Reshaping a minibinder against a DUF2508 protein

The target is a DUF2508 domain-containing protein from Bacillaceae.

Target sequence: MVEILDEFDEFLERRKQKKELERSIKDDLEADEKFYKKYLERCNHIESLSEEHIKLKDVLEDCFDGKANKALRQRLEKNILLLKGIERSYVILRESIRVRGGWW

Starting binder sequence: SSDEIVYYAILRLQQRIIQALLIIIETLRSTGSEETREIIEEIQRILGALLRRVSRTESKIEILDEI

Co-folded model of the target and the binder:
Amino acid sequence: MVEILDEFDEFLERRKQKKELERSIKDDLEADEKFYKKYLERCNHIESLSEEHIKLKDVLEDCFDGKANKALRQRLEKNILLLKGIERSYVILRESIRVRGGWW
Amino acid sequence: SSDEIVYYAILRLQQRIIQALLIIIETLRSTGSEETREIIEEIQRILGALLRRVSRTESKIEILDEI
């Protein structure tokens, strides 16, 4: 009798812990989606940086093509590629969050 | 359950993407004007916070699977 009551108490405590953890996980998933939507999507400076780099590169292409001009254009081209990679990664991240959002 | 496996895989994917983003963004930080640096640092803070959140959620799923 005492051993059965102890096992039942352990079962109830484990069940309670499991339910609390499940709720905490669901809360975290919702909070992460809200965090992304509030801060990351609204903070769209990457596109602005890409546009600024492209505009500066175009200006330099119209100027005298010396060694310094060429070096700066090459650095701008490298940064534009990195910014495009970031933009693509944001799309993938946004799609992964949208899959979780459909769970609700 | 199958739902837990799917969400675990999604969280792992998110971690890898955010980690790759942080590496790329750090590379860009060396390029710039003070205004560009401030923008990049703000984005780094946001991505770092998201990475910590996603990693915590993944750890909770691992614990749930053990119990």
């Amino acid at each position: 009798m005492v051993e059965i009551l102890d096992e039942f108490d352990e079962f109830l405590e484990r069940r309670k812990q499991k339910k609390e953890l499940e709720r905490s996980i669901k809360d975290d998933l919702e909070a992460d989606e809200k965090f992304y939507k509030k801060y990351l999507e609204r903070c769209n400076h990457i596109e602005s940086l890409s546009e600024e780099h492209i505009k500066l590169k175009d200006v330099l292409e119209d100027c005298f093509d010396g060694k310094a001009n060429k070096a700066l254009r090459q650095r701008l081209e490298k940064n534009i590629l990195l910014l495009k990679g970031i933009e693509r990664s944001y799309v993938i991240l946004r799609e992964s969050i949208r899959v979780r959002g459909g769970w609700w | 359950s199958s739902d837990e496996i799917v969400y675990y895989a999604i969280l792992r994917l998110q971690q890898r993407i955010i980690q790759a983003l942080l590496i790329i963004i750090e590379t860009l930080r060396s390029t710039g004007s003070e205004e560009t640096r401030e923008i990049i640092e703000e984005i780094q803070r946001i991505l770092g916070a998201l990475l910590r959140r996603v990693s915590r959620t993944e750890s909770k799923i691992e614990i749930l699977d053990e119990i």

Every structure and outcome here is a computer prediction, and no binding was measured.

What happens when Gln14, in the binder's first helix, changes to Lys? The replacement is expected to hurt. Glutamine rests against the target's Leu93 and hydrogen bonds to its Ser96. Lysine still touches Ser96 but loses that bond and brings a positive charge near the target's Arg100, which may add repulsion. The starting binder remains the working design.

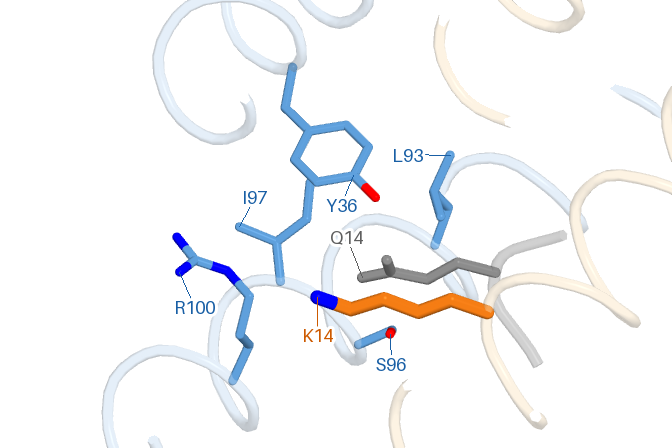
Binder Gln14 to Lys, with the old side chain in gray, the new one in orange and target residues, including Leu93, Ser96 and Arg100, in blue. The close-ups each come from a single predicted structure, whose polar contacts are dashed; only those that persist from model to model count as bonds in the text.

How about Leu50 to Arg, in the binder's second helix? Predicted binding is improved. Leucine touches only the target's Phe35, whereas arginine lies against Phe35 and Tyr36 and forms a salt bridge with Asp32. A long side chain with a charged tip seems well suited to aromatic rings bordered by an acid. The binder also shifts on the target, and its Gln14 gives up the bond to target Ser96 and meets target Tyr36. Arg50 joins the working design.

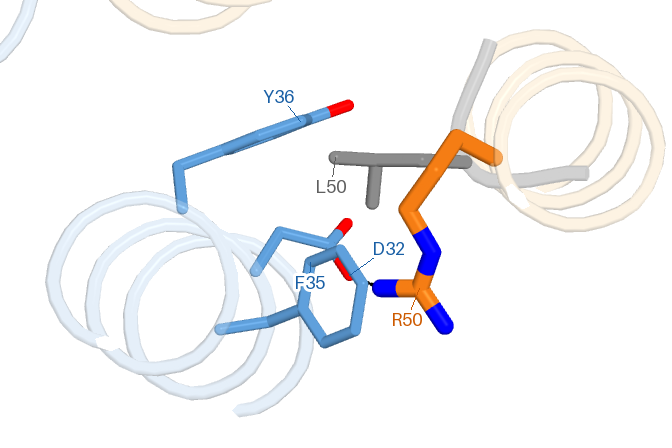
Binder Leu50 to Arg beside target Asp32, Phe35 and Tyr36, with the old binder laid onto the new pose.

What does Gln14 to Lys do in this shifted pose? The predicted effect is strongly negative. Glutamine now hydrogen bonds to the backbone of the target's Leu29 and leans on its Tyr36. With lysine, no reliable binding arrangement emerges, so there are no new contacts to read. The neutral amide stays.

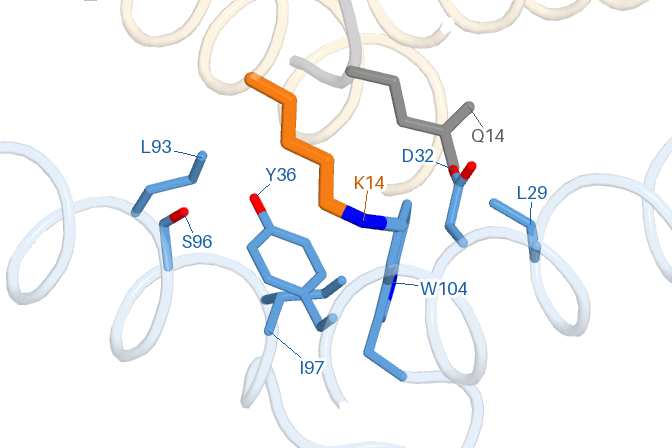
Binder Gln14 to Lys, with target residues including Leu29, Asp32 and Tyr36.

What about Leu64 to Thr, near the end of the binder's second helix? It is predicted to destabilize the complex severely. Leucine nestles among the target's Lys18, Leu21, Glu22 and Ile25, and the threonine variant cannot be placed with confidence. Threonine is shorter, more polar and branched next to the backbone, so it probably cannot fill the same space.

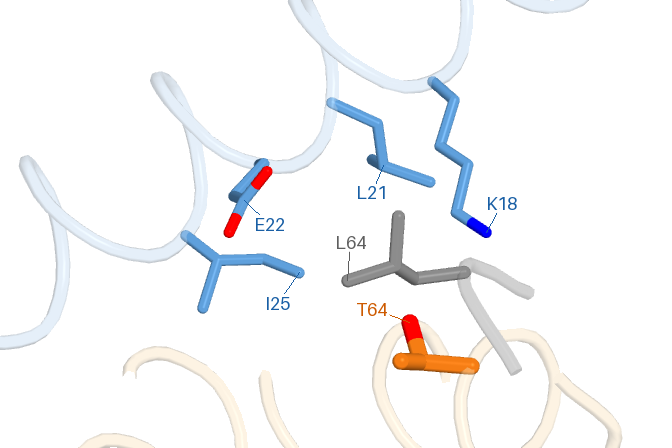
Binder Leu64 to Thr, laid onto the earlier pose, with target Lys18, Leu21, Glu22 and Ile25.

How does the binder fare with Leu13 to Arg in its first helix, together with Ser33 to Glu in the loop between its helices? The pair comes out ahead in the prediction. The old leucine only grazes the target's Trp103, and the serine only grazes its Leu49. Arg13 now forms a salt bridge with the target's Glu33. The binder's own new Glu33 lies against target His53, pairs with target Arg75 and hydrogen bonds to target Asn79. Both positions gain oppositely charged partners, which plausibly explains the improvement, though neither can take the credit alone. Both are carried forward.

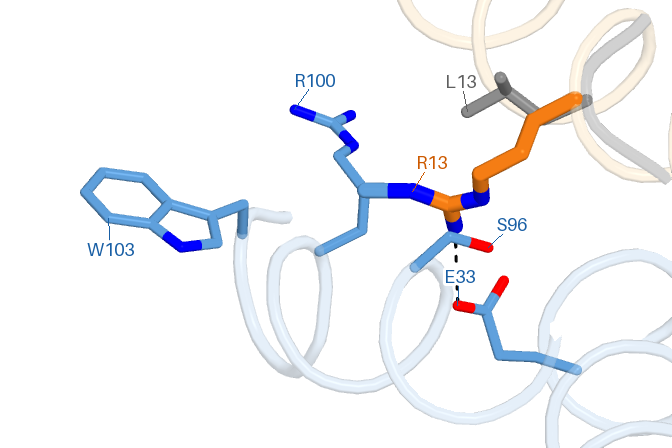
Binder Leu13 to Arg, with target Glu33, Ser96, Arg100 and Trp103.

What follows from Ala20 to Ile, midway along the binder's first helix? Predicted binding is sharply reduced. Alanine sits against the target's Leu93, but isoleucine finds no lasting partner. The pose moves, and binder Tyr7 loses its hydrogen bond to target Glu22 while binder Ile10 leaves target Trp104. The likely reading is that the helix lies too close to the target here to admit a bulkier side chain.

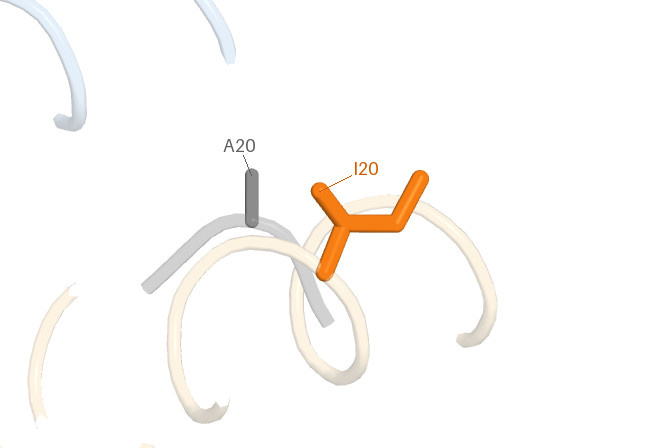
Binder Ala20 to Ile, with the old binder laid onto the new pose and no target residue near enough to draw.

And Ile17 to Gln with Thr31 to Ile, both in the binder's first helix? Together they are expected to hurt. Ile17 touches the target's Tyr36 and Ile97, and glutamine keeps Tyr36, trades Ile97 for Leu93 and hydrogen bonds to Ser96. Thr31 makes a backbone hydrogen bond with the target's Asn79, which isoleucine loses while adding contact with Leu82 and Leu83. Binder Tyr7 and Leu11 also leave target Leu29. The losses seem to outweigh the gains, but the blame cannot be divided, and neither replacement is kept.

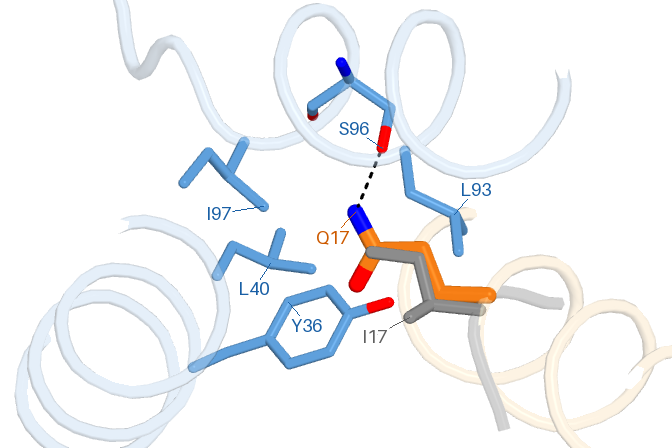
Binder Ile17 to Gln, with target Tyr36, Leu40, Leu93, Ser96 and Ile97.

What if the binder's Leu21, also in the first helix, changes to Lys? This variant comes out far behind in the prediction. Leucine presses against the target's Tyr39, and with lysine the binder has no convincing placement. Burying a charge against this largely nonpolar surface is probably too costly.

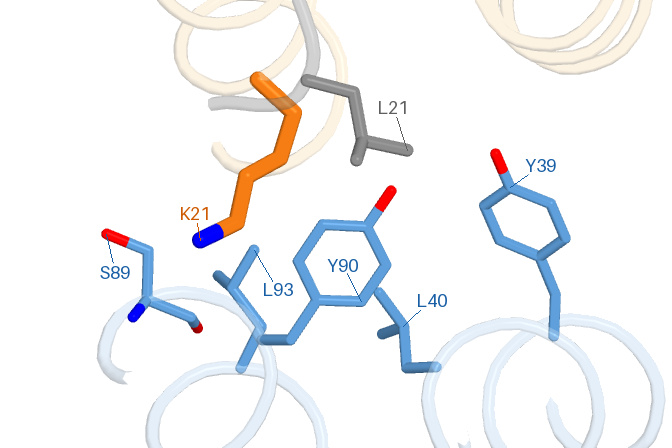
Binder Leu21 to Lys, laid onto the earlier pose, with target Tyr39, Leu40, Ser89, Tyr90 and Leu93.

What comes of combining Gln14 to Lys with Ile17 to Gln in the binder? The predicted effect is large and negative. Both original residues touch the target's Tyr36, and the double variant settles into no dependable pose. Lys14 alone has already done as much in this pose, so the round says little about Gln17.

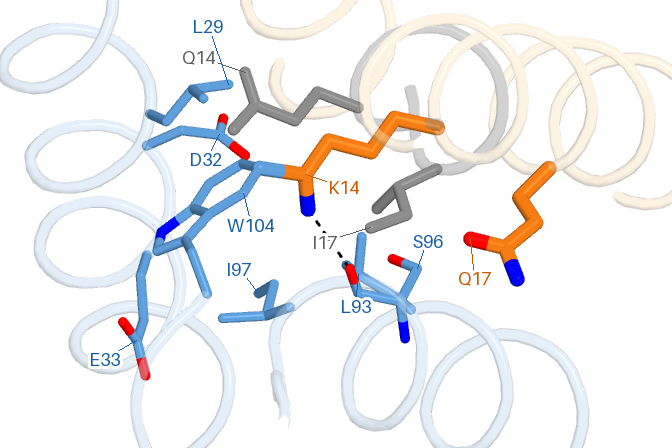
Binder Gln14 to Lys and Ile17 to Gln, with target residues including Leu29, Asp32, Leu93 and Ile97.

How does Glu42 to Tyr play out in the binder's second helix? It is expected to hurt a great deal. Glutamate merely brushes the target's His45, and tyrosine makes no consistent contact. Farther away, binder Thr31 lets go of target Asn79 and binder Thr27 leaves target Ile86. The contacts at position 42 itself do not explain so large a drop.

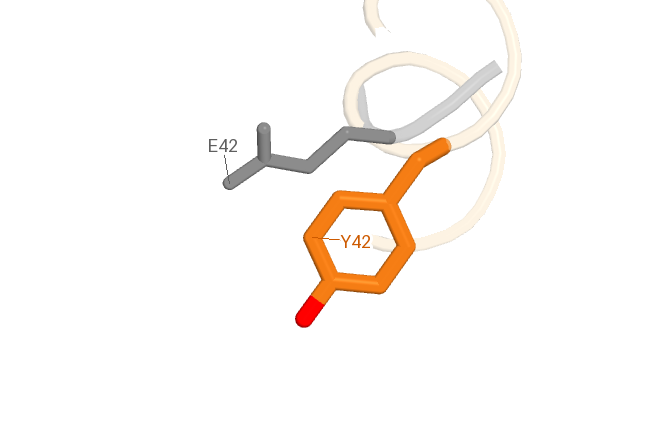
Binder Glu42 to Tyr, with the old binder laid onto the new pose and no target residue within drawing range.

What about Leu21 to Ile in the binder? The variant comes out behind in the prediction. Isoleucine leaves the target's Tyr39 for its Ile86, Ser89 and Tyr90. Meanwhile binder Gln14 loses its bond to the backbone of target Leu29, and binder Ile17 loses target Tyr36 and Ile97. Staying nonpolar costs less than introducing lysine, but leucine's shape appears to seat the helix better.

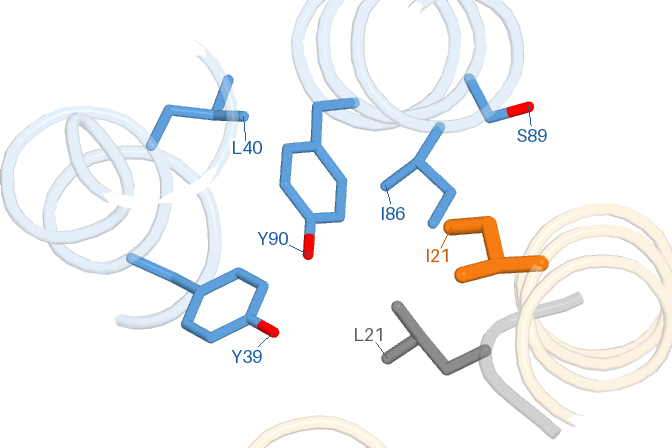
Binder Leu21 to Ile, with target Tyr39, Leu40, Ile86, Ser89 and Tyr90.

What happens when the binder's Gln14 to Lys comes with Glu35 to Ser, early in the second helix? Predicted binding falls steeply. Lysine keeps glutamine's bond to the backbone of target Leu29 and its contact with target Tyr36, and even adds a salt bridge to target Glu33. Serine only skims the target's Leu49, on which glutamate rests. Binder Leu21 also leaves target Tyr39, and binder Thr31 loses its bond to target Asn79. Serine's share is unknown, but an extra salt bridge is no guarantee of a better complex.

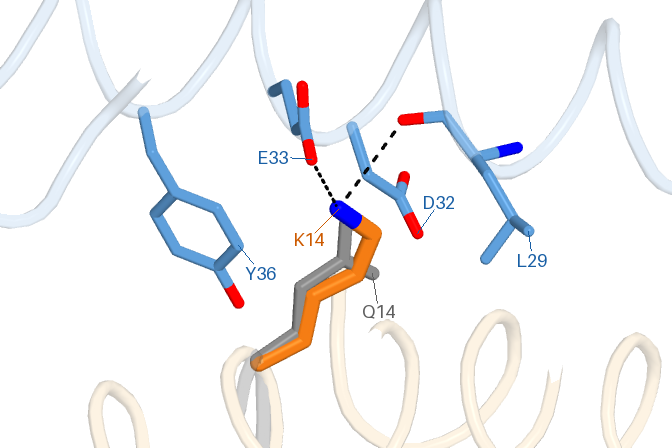
Binder Gln14 to Lys, with target Leu29, Asp32, Glu33 and Tyr36.

And Glu42 to Ile in the binder? This is predicted to destabilize the complex greatly. The faint contact with the target's His45 disappears and nothing steady takes its place. Again the contacts offer little explanation. Since tyrosine and isoleucine both fare badly, glutamate may matter for its charge or for supporting the binder's helix.

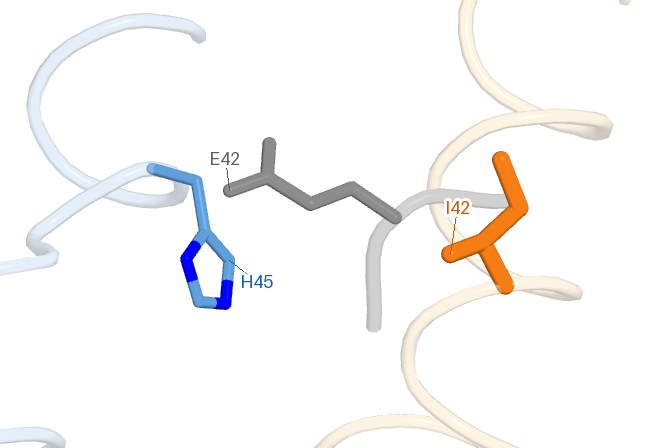
Binder Glu42 to Ile, with target His45.

What does Glu33 to Arg do in the binder's loop? The predicted effect is heavily negative. Glutamate engages the target's His53, Arg75 and Asn79, whereas arginine gives up all of these and just grazes its Leu56. Binder Ile46 also loses target Phe35 and Tyr39. As a lone replacement, this supports the idea that the loop needs a negative charge opposite target Arg75.

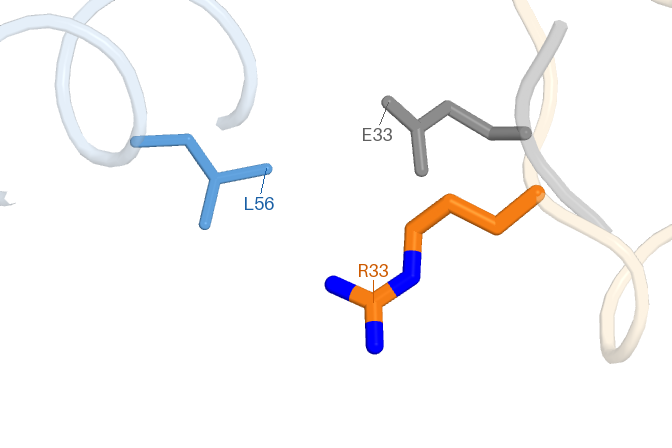
Binder Glu33 to Arg beside target Leu56, with the old binder laid onto the new pose.

How about Leu64 to Ile in the binder? Predicted binding is greatly reduced. Isoleucine keeps the target's Lys18 and Leu21 but loses its Glu22 and Ile25, and binder Tyr7 comes away from target Ile25, Lys26 and Leu29. Like threonine, isoleucine branches next to the backbone, which suggests that this site needs leucine's reach as well as its nonpolar character.

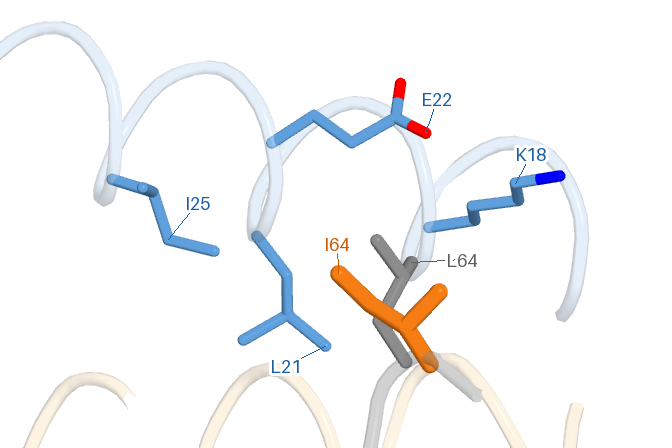
Binder Leu64 to Ile, with target Lys18, Leu21, Glu22 and Ile25.

What results from Asp3 to Tyr plus Arg13 to Asp, both in the binder's first helix? The pair is expected to hurt badly. Asp3 sits near the like-charged target Glu22, Arg13 pairs with target Glu33, and the variant yields no trustworthy pose. Turning that salt bridge into a meeting of acids is a plausible cause, although the tyrosine cannot be ruled out.

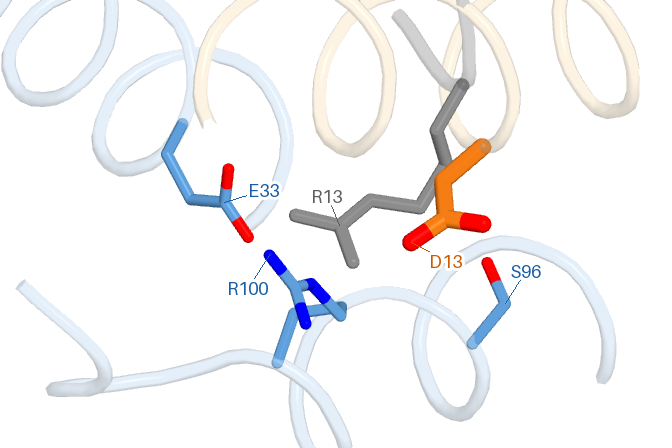
Binder Arg13 to Asp, laid onto the earlier pose, with target Glu33, Ser96 and Arg100.

The best design overall carries Leu13 to Arg, Ser33 to Glu and Leu50 to Arg. It comes out far ahead of the start in the prediction, with a confidently modelled interface.

Final binder sequence: SSDEIVYYAILRRQQRIIQALLIIIETLRSTGEEETREIIEEIQRILGARLRRVSRTESKIEILDEI

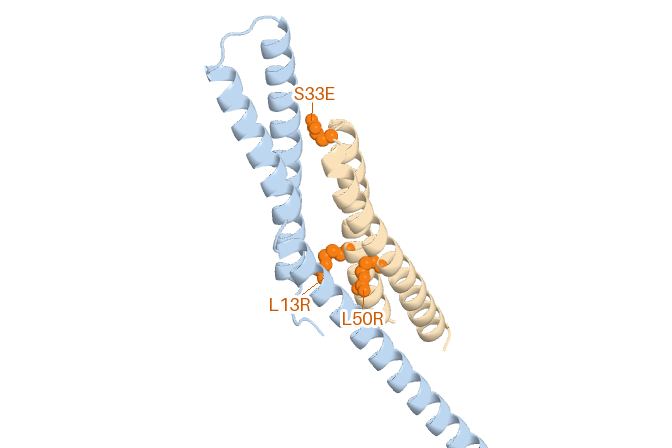
The final complex, with the target in pale blue, the binder in pale orange and side chains that differ from the start as orange spheres.

Against this target, the predictions favor a closely fitted nonpolar core bordered by complementary charges. The binder's first helix does best with neutral Gln14 at the backbone of target Leu29, small Ala20 against target Leu93, and Leu21 on target Tyr39. Its second helix needs Leu64 reaching between target Leu21 and Ile25. Binder Tyr7, Ile17, Thr31 and Ile46 also carry modelled contacts, though none was tested alone. For charges, the predictions favor binder Arg50 at target Asp32 and binder Glu33 at target Arg75, with binder Arg13 at target Glu33 supported only by paired replacements.

They argue against lysine at binder positions 14 and 21, added bulk at 20, branching next to the backbone at 21 and 64, and a positive charge at 33. They also favor leaving binder Glu42 alone, even though it scarcely meets the target.